The surface of the target that the binder covers is built mainly from helices, with a loop at its edge. It is strongly charged: acidic side chains cluster on one side, acidic and basic ones mix in the middle, and an aromatic and nonpolar patch lies at the far end. The target is a PIN domain-containing protein from Halobacteriaceae, and PIN domains are commonly nucleases. The binder is a nanobody, which meets this surface through its CDR loops. All structures and binding outcomes described here are computed, not measured, and whether any of these designs really binds is unknown. Both chains are numbered sequentially from their first residue.

Target sequence: MVRAVVDANVLFADRSRRDAFHDRASESMDAVDQGDLPLVHVLSQNLMEALASIQKNTTWGRAVETFQYLEDSKNIELVHPTESDQADGQVIFIRERNLELADAVTAAYMNRVGIEYVYSFDDDFDRFDTITRLSTADNPYA

Starting nanobody, the first template: DVQLVESGGGLVQPGGSLRLSCAASESLYRIYLMAWYRQGPGEQRELVAVITSNGKTNYADSVKGRFTISRDNAKNMVYLLMSNLRPEDTAVYYCNRFDDEPWGQGTQVTVSS

Co-folded model of the target and the binder:
Amino acid sequence: MVRAVVDANVLFADRSRRDAFHDRASESMDAVDQGDLPLVHVLSQNLMEALASIQKNTTWGRAVETFQYLEDSKNIELVHPTESDQADGQVIFIRERNLELADAVTAAYMNRVGIEYVYSFDDDFDRFDTITRLSTADNPYA
Amino acid sequence: DVQLVESGGGLVQPGGSLRLSCAASESLYRIYLMAWYRQGPGEQRELVAVITSNGKTNYADSVKGRFTISRDNAKNMVYLLMSNLRPEDTAVYYCNRFDDEPWGQGTQVTVSS
Repeated sequence: MVRAVVDANVLFADRSRRDAFHDRASESMDAVDQGDLPLVHVLSQNLMEALASIQKNTTWGRAVETFQYLEDSKNIELVHPTESDQADGQVIFIRERNLELADAVTAAYMNRVGIEYVYSFDDDFDRFDTITRLSTADNPYA
Repeated sequence: DVQLVESGGGLVQPGGSLRLSCAASESLYRIYLMAWYRQGPGEQRELVAVITSNGKTNYADSVKGRFTISRDNAKNMVYLLMSNLRPEDTAVYYCNRFDDEPWGQGTQVTVSS
């Protein structure tokens, strides 16, 4: 099964009409819903970040709707980093100036499970030779 | 923002029926939850019914067995079929994306002899 990660900023932008990346995020999530993209993994810390941001910047109701949509989607898998992902992420975080810890753990997870692609508007992932960032609704396996 | 326009309210006798309609300005395909709320005089707005885009429903205990929520995603419509109406069902009814902005103007339902 071909797989990719979806970063918190894609989930947030899809749900925030005023976000500069709203249209691109919505295209990517539409493609997920249509089965046109890889099975997407959403890490639990990215889910928490996205839902907190949605609730703060829109409404609690939109955050609830988003959570239930993600949980019910057959094309989305909610996943948890292991203890080793957290530890490897902490090493990355300490070594990579200005990288957020959540992004470092995401990178560690991707390396462990062998996932190359992340949908994200944040160029912080570009620093990793093993990760290819996608900012549009392209299917890299197509 | 999705604009929502409620209609179908009116005056009805106890035991009667009404069907409320909600027209959305945008496609409902991307809106996983749609809901009906109501607000009686001097009360807070309360959730009445919710429906997912794939048809799963949930109801407030006070309306179970009497109210039915449905949606037609192709027509961008949400409905609330209310039967066996009681005076305590008197309220302004609102269609919404599940406690989300913006709210419509609502439609008044009055149950009175």

In the modelled complex, the template's CDR1 lies over the acidic side of the site. Binder R30 forms salt bridges with target D14, D30 and D33, and binder E26 pairs with target R17. Binder Y32 packs against target E65, Q68, Y69 and D72, with hydrogen bonds to E65 (through its backbone) and D72, while binder L33 packs on E65. In CDR3, binder R97 forms a salt bridge with target E65, although target R15 and R62 are also near. Binder F98 packs on target W60, G61 and V64, D99 packs on W60, and D100 contacts T59 and R62.

The first mutant carries the change N54F, in CDR2. For this mutant, the predicted strength of binding shrinks greatly. N54 makes no steady contact with the target in the template, and the model does not place F54 reliably. The contacts therefore do not explain the loss. The template is kept.

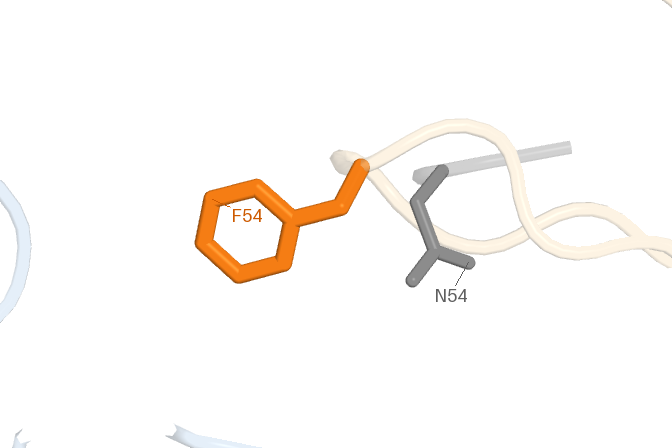
Close-up of N54F, with the old side chain in gray and the new one in orange; no target residue, which would be blue, is close enough to be drawn. Throughout, dashed lines are the polar contacts of just the one model drawn; a bond that most other predictions lack is treated as absent in the text.

The next mutant combines R30Y in CDR1 with N54F in CDR2. The modelled interaction between the target and this double mutant suffers plainly. R30 holds three target acids, D14, D30 and D33, in the template, whereas neither new side chain has a dependable position. A likely reason is that tyrosine, being neutral, cannot replace arginine's salt bridges, but the pair does not show how much each change contributes. The template stays.

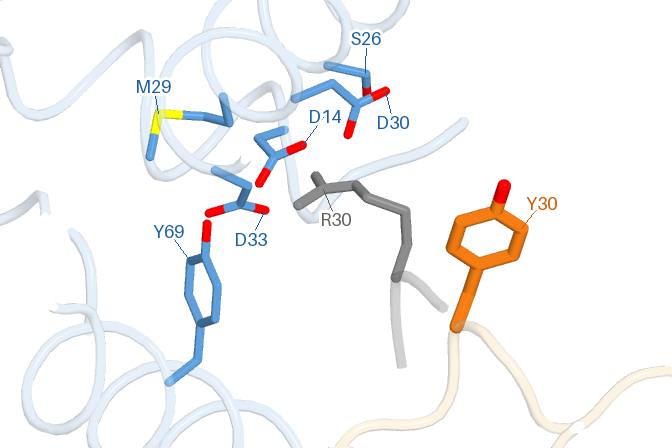
Close-up of R30Y, with target residues D14, S26, M29, D30, D33 and Y69.

L33V shortens a nonpolar side chain in CDR1. Applied to this binder, it is predicted to yield a far looser binder of the target. L33 packs on target E65 in the template; V33 cannot be positioned with confidence. The smaller valine probably offers less surface for that packing, though such a small trim does not obviously account for so large a loss. The template is unchanged.

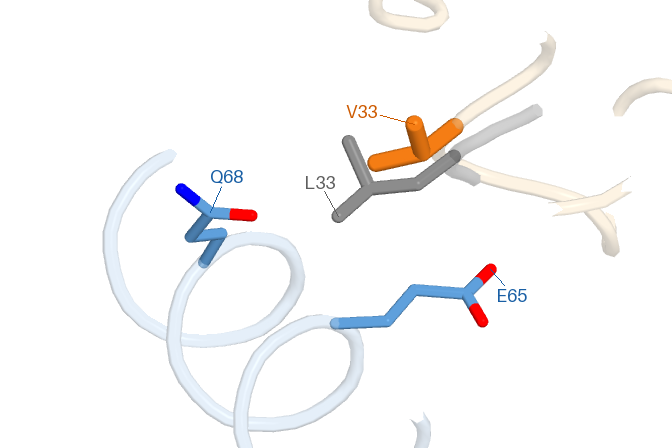
Close-up of L33V, with target residues E65 and Q68.

I31Y puts an aromatic side chain with a hydroxyl group in the middle of CDR1. By the model's reckoning, this mutant is a stronger binder than the template. I31 only grazes target E65, while Y31 forms a hydrogen bond with target R17. Elsewhere, binder K56 gains a salt bridge with target D72, but R97 loses its salt bridge with E65 and R30 no longer packs on D30. The gain may come from a polar group meeting a charged residue that isoleucine could not engage. I31Y is carried forward, and the template now has Y31.

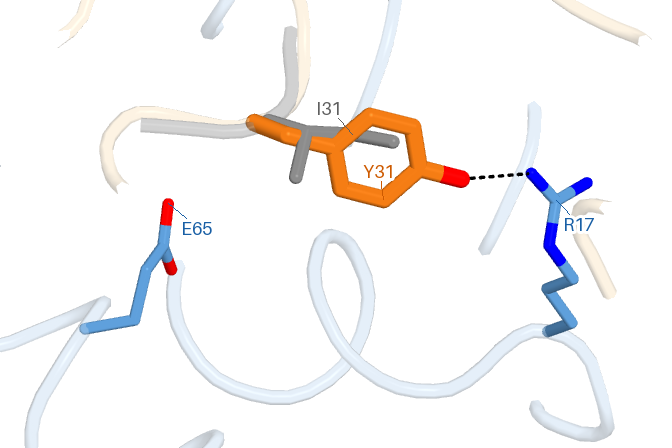
Close-up of I31Y, with target residues R17 and E65.

On this new template, one mutant pairs R30Y in CDR1 with T52N in CDR2. For this mutant, the expected strength of binding shrinks. R30 now forms salt bridges with target D14 and D30 and a hydrogen bond with S26, while T52 has no lasting contact. The model gives neither Y30 nor N52 a trustworthy placement. Loss of positive charge beside target acids is a plausible cause, but T52N is not separated from it. The Y31 template stays.

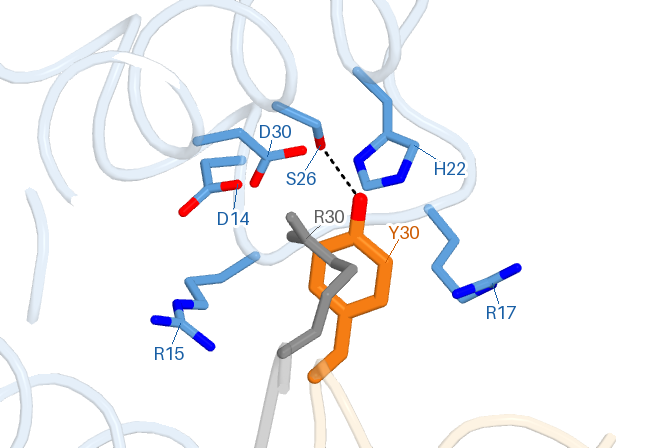
Close-up of R30Y, with target residues D14, R15, R17, H22, S26 and D30.

R30Y and N54F are then combined again, this time alongside Y31. The modelled interaction between the target and this mutant suffers badly. The template's R30 still bridges target D14 and D30 and bonds to S26, and N54 still touches nothing steadily. Both replacements lack a settled position in the model. The missing arginine charge again offers a reasonable explanation, without assigning the whole loss to R30Y. The template remains as it was.

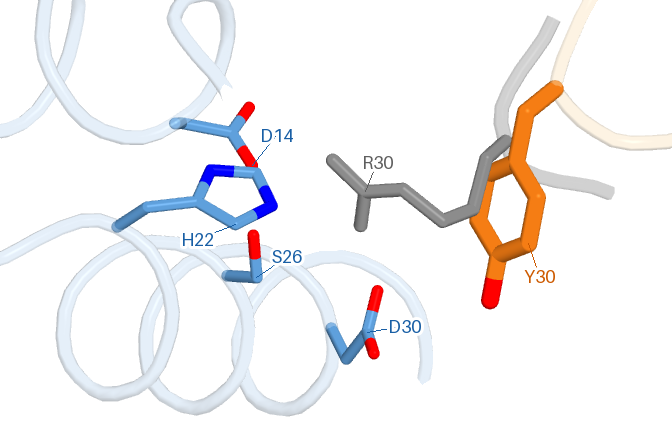
Close-up of R30Y, with target residues D14, H22, S26 and D30.

Y32L swaps an aromatic, polar side chain in CDR1 for a purely nonpolar one. Applied to this binder, it is predicted to yield a much looser binder of the target. Y32 packs across target E65, Q68, Y69 and D72 and hydrogen-bonds to E65, through its backbone, and to D72. No reliable position is found for L32. Leucine has neither a ring nor a hydroxyl group, so it probably suits this mostly polar stretch less well. The template keeps Y32.

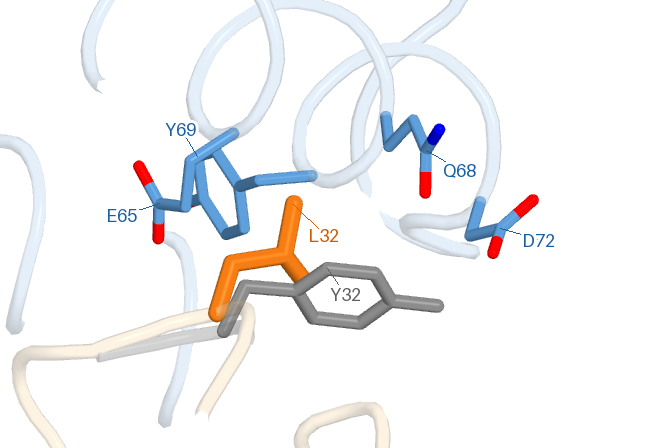
Close-up of Y32L, laid onto the earlier design's pose, with target residues E65, Q68, Y69 and D72.

Another mutant changes two aromatic positions together: Y32R in CDR1 and F98V in CDR3. By the model's reckoning, it is a far weaker binder than the template. Y32 covers target E65, Q68, Y69 and D72, and F98 packs on target W60, G61 and V64. The positions of R32 and V98 are both uncertain. Two aromatic surfaces are lost at once, which plausibly weakens the packing, but the contributions cannot be divided. The template is retained.

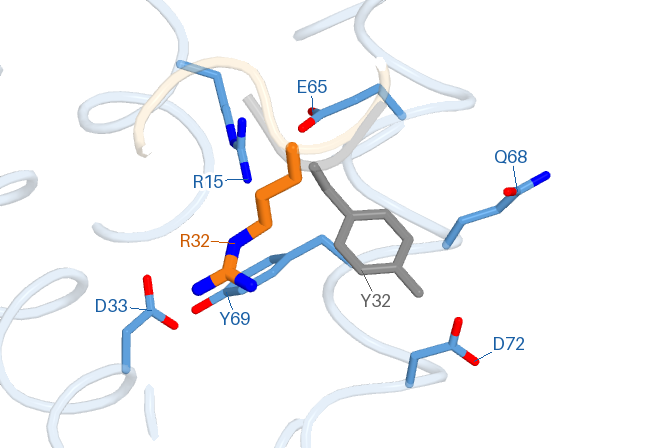
Close-up of Y32R, laid onto the earlier design's pose, with target residues D33, R15, E65, Q68, Y69 and D72.

N54F returns as a single change, now on the template with Y31. For this mutant, the predicted strength of binding persists, about level with the template. F54 now packs on target Y69, D72 and S73, where N54 had no steady contact. The modelled pose also shifts: R30 gains packing on Y69, and Y31 exchanges its hydrogen bond with R17 for contacts with D14, but the E26 salt bridge with R17 and the Y32 backbone hydrogen bond to E65 disappear. The new aromatic packing may be offset by these losses. The change is not carried forward.

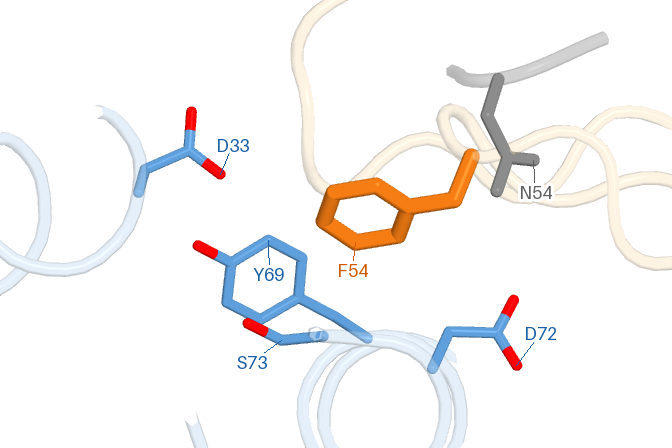
Close-up of N54F, with target residues D33, Y69, D72 and S73.

The following mutant makes two CDR2 changes together, T52N and N54F. The modelled interaction between the target and this mutant benefits greatly. N52 forms a hydrogen bond with target D72, where T52 had no steady contact, and F54 packs on target Y69, D72 and S73. The pose shifts again: R30 gains packing on D30, D33 and Y69, while E26 and Y31 lose their contacts with R17, and Y32 loses its backbone hydrogen bond to E65. Since N54F alone leaves the prediction about level, the gain seems to need T52N, perhaps through the added polar contact with D72. T52N alone is untested, so the two may depend on each other. Both changes are carried forward, giving a template with Y31, N52 and F54.

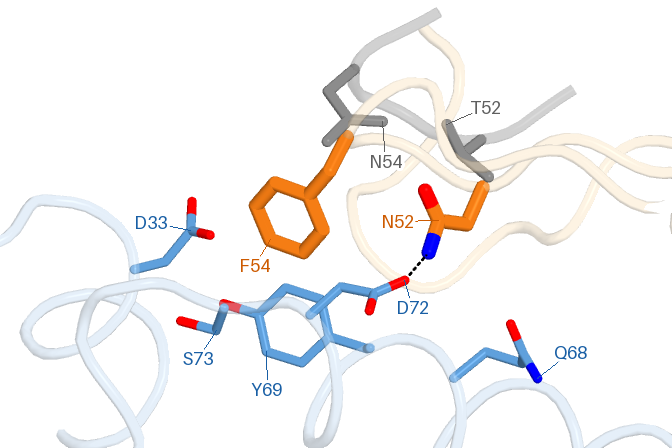
Close-up of T52N and N54F, with target residues D33, Q68, Y69, D72 and S73.

R30Y and Y32H now alter two CDR1 positions in this template. Applied to this binder, they are predicted to yield a far looser binder of the target. R30 bridges target D14 and D30 and packs on M29, D30, D33 and Y69, while Y32 now has only slight contact with E65. The model leaves both new side chains without a firm placement. Losing the arginine's charge is the likelier problem on these contacts, but the double change cannot prove it. The template stands.

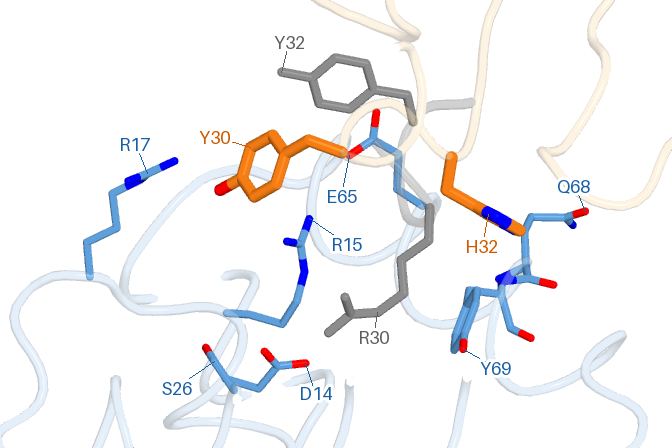
Close-up of R30Y and Y32H, laid onto the earlier design's pose, with target residues D14, R15, R17, S26, E65, Q68 and Y69.

Y32H is also made by itself. By the model's reckoning, this mutant is a far weaker binder than the template. Yet H32 gains contacts: it packs on target E65, Q68, Y69 and D72 and hydrogen-bonds to E65, through its backbone, and to D72. The pose shifts, E26 again pairs with R17, and D100 regains contact with T59, but R30 loses its packing on D30, D33 and Y69. That loss may matter, though the contacts as a whole do not explain so large a drop. Y32 is kept.

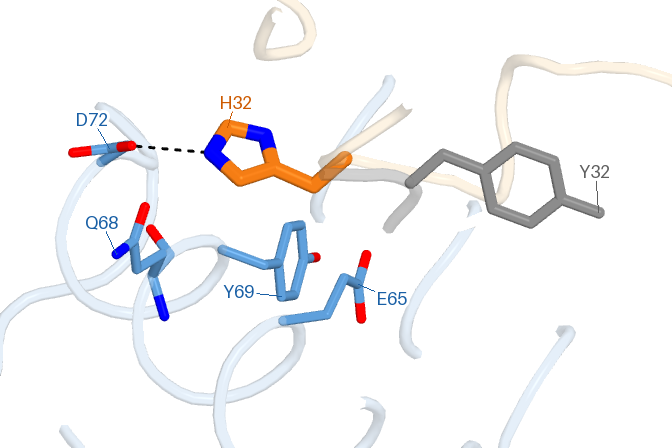
Close-up of Y32H, with target residues E65, Q68, Y69 and D72.

R97E reverses the charge of a CDR3 side chain. For this mutant, the expected strength of binding shrinks greatly. R97 forms a salt bridge with target E65 and packs on E65 and R62, despite the like charges of R15 and R62 nearby. E97 instead bridges R15 and R62 but sits against E65, also acidic. D100 gains a salt bridge with R62, while F98 loses its backbone hydrogen bond to that residue. Repulsion from E65 may outweigh the new salt bridges. The template keeps R97.

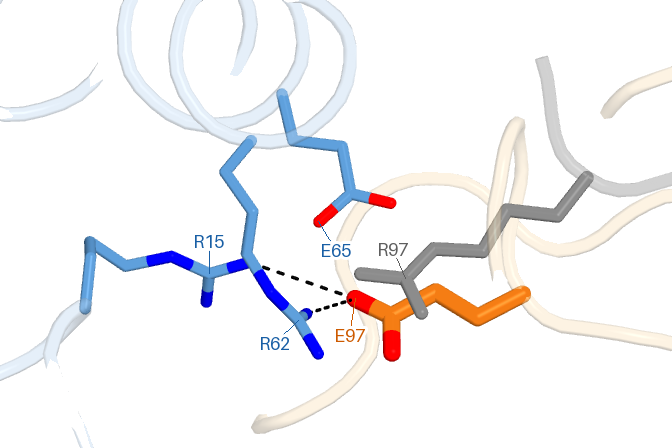
Close-up of R97E, with target residues R15, R62 and E65.

The next mutant joins R30Y in CDR1 to S53Y in CDR2. The modelled interaction between the target and this mutant suffers severely. R30 bridges target D14 and D30 and packs on their neighbors, while S53 makes only marginal contact with Y69. Neither tyrosine settles into a credible position. The loss of positive charge at position 30 is again a sensible inference, but the effect of the bulkier residue at 53 remains unknown. The template is unaltered.

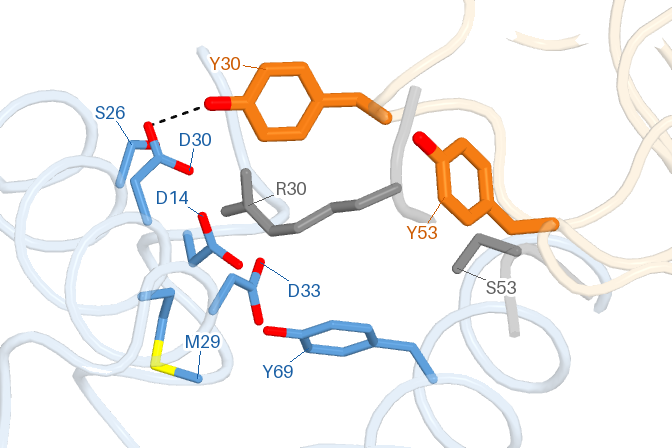
Close-up of R30Y and S53Y, with target residues D14, S26, M29, D30, D33 and Y69.

R97F replaces the same CDR3 arginine with an aromatic, uncharged side chain. Applied to this binder, it is predicted to yield a far looser binder of the target. R97's salt bridge with target E65 and its packing on R62 and E65 have no dependable substitute, since the model cannot fix where F97 lies. Phenylalanine can offer packing but no charge to pair with E65, which probably counts against it. R97 stays in the template.

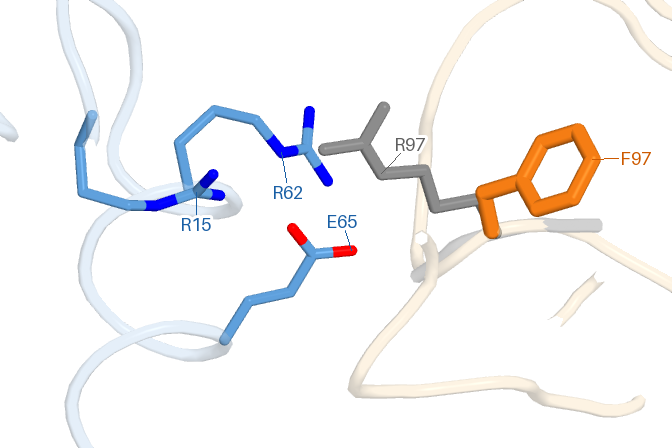
Close-up of R97F, laid onto the earlier design's pose, with target residues R15, R62 and E65.

Y29D and R30Y change neighboring CDR1 residues. By the model's reckoning, this mutant is a far weaker binder than the template. Y29 lightly contacts target D14 and R15, beside R30 with its salt bridges to D14 and D30. Both replacements are poorly defined in the model. Together they remove a positive charge and add a negative one near target acids, which plausibly disfavors binding, although R15 is also close and the two effects are not separated. The template is not replaced.

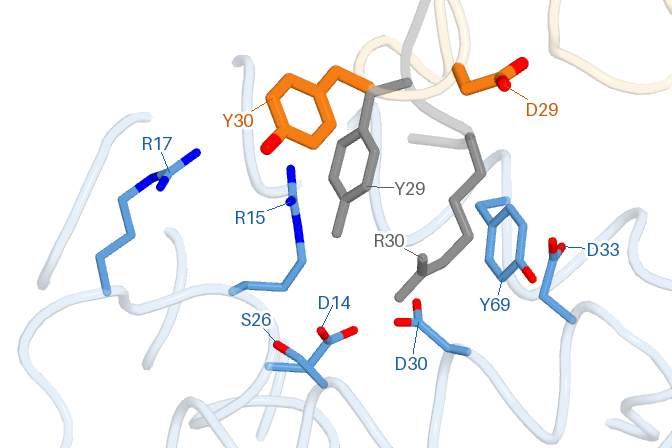
Close-up of Y29D and R30Y, laid onto the earlier design's pose, with target residues D14, R15, R17, S26, D30, D33 and Y69.

The best design overall is therefore the template with I31Y, T52N and N54F, predicted to bind far more strongly than the starting nanobody. Its modelled interface carries only moderate confidence.

Final nanobody: DVQLVESGGGLVQPGGSLRLSCAASESLYRYYLMAWYRQGPGEQRELVAVINSFGKTNYADSVKGRFTISRDNAKNMVYLLMSNLRPEDTAVYYCNRFDDEPWGQGTQVTVSS

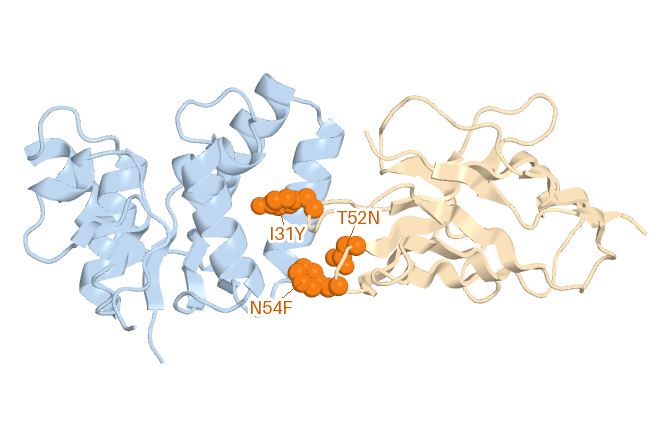
The whole final complex, with the target in pale blue, the binder in pale orange, and the side chains that differ from the start as orange spheres.

For this target, the predictions favor a binder with a positive side chain over the acids D14 and D30. Arginine at binder position 30 fills that role, and every mutant with tyrosine there is predicted to be weaker, though R30Y was always tested with another change. Tyrosine suits position 31, where it contacts D14, R15, T66 and Y69 in the final model. Position 32 favors tyrosine over leucine or histidine, even though its final contacts are slight and do not show why. Position 33 favors leucine over valine, against E65.

In CDR2, the favored combination is a polar asparagine at 52, near D72, with an aromatic phenylalanine at 54, against Y69, D72 and S73. Phenylalanine at 54 is not a safe change by itself: its predicted effect runs from strongly harmful to neutral to part of a large gain, depending on the rest of the binder. K56 adds a salt bridge with D72, but was never varied.

In CDR3, arginine at 97 is favored for its pairing with E65; both a reversed charge and an uncharged aromatic ring are predicted to cost much. F98 covers W60, G61 and V64, and its replacement by valine was tested only alongside Y32R, so the need for an aromatic there is likely but not isolated. D99, also untested, contacts W60 and G61. The predictions advise against giving up positive charge near D14, D30 and E65, and against judging a change by its contact list alone, since Y32H gains contacts and is still expected to bind far less well.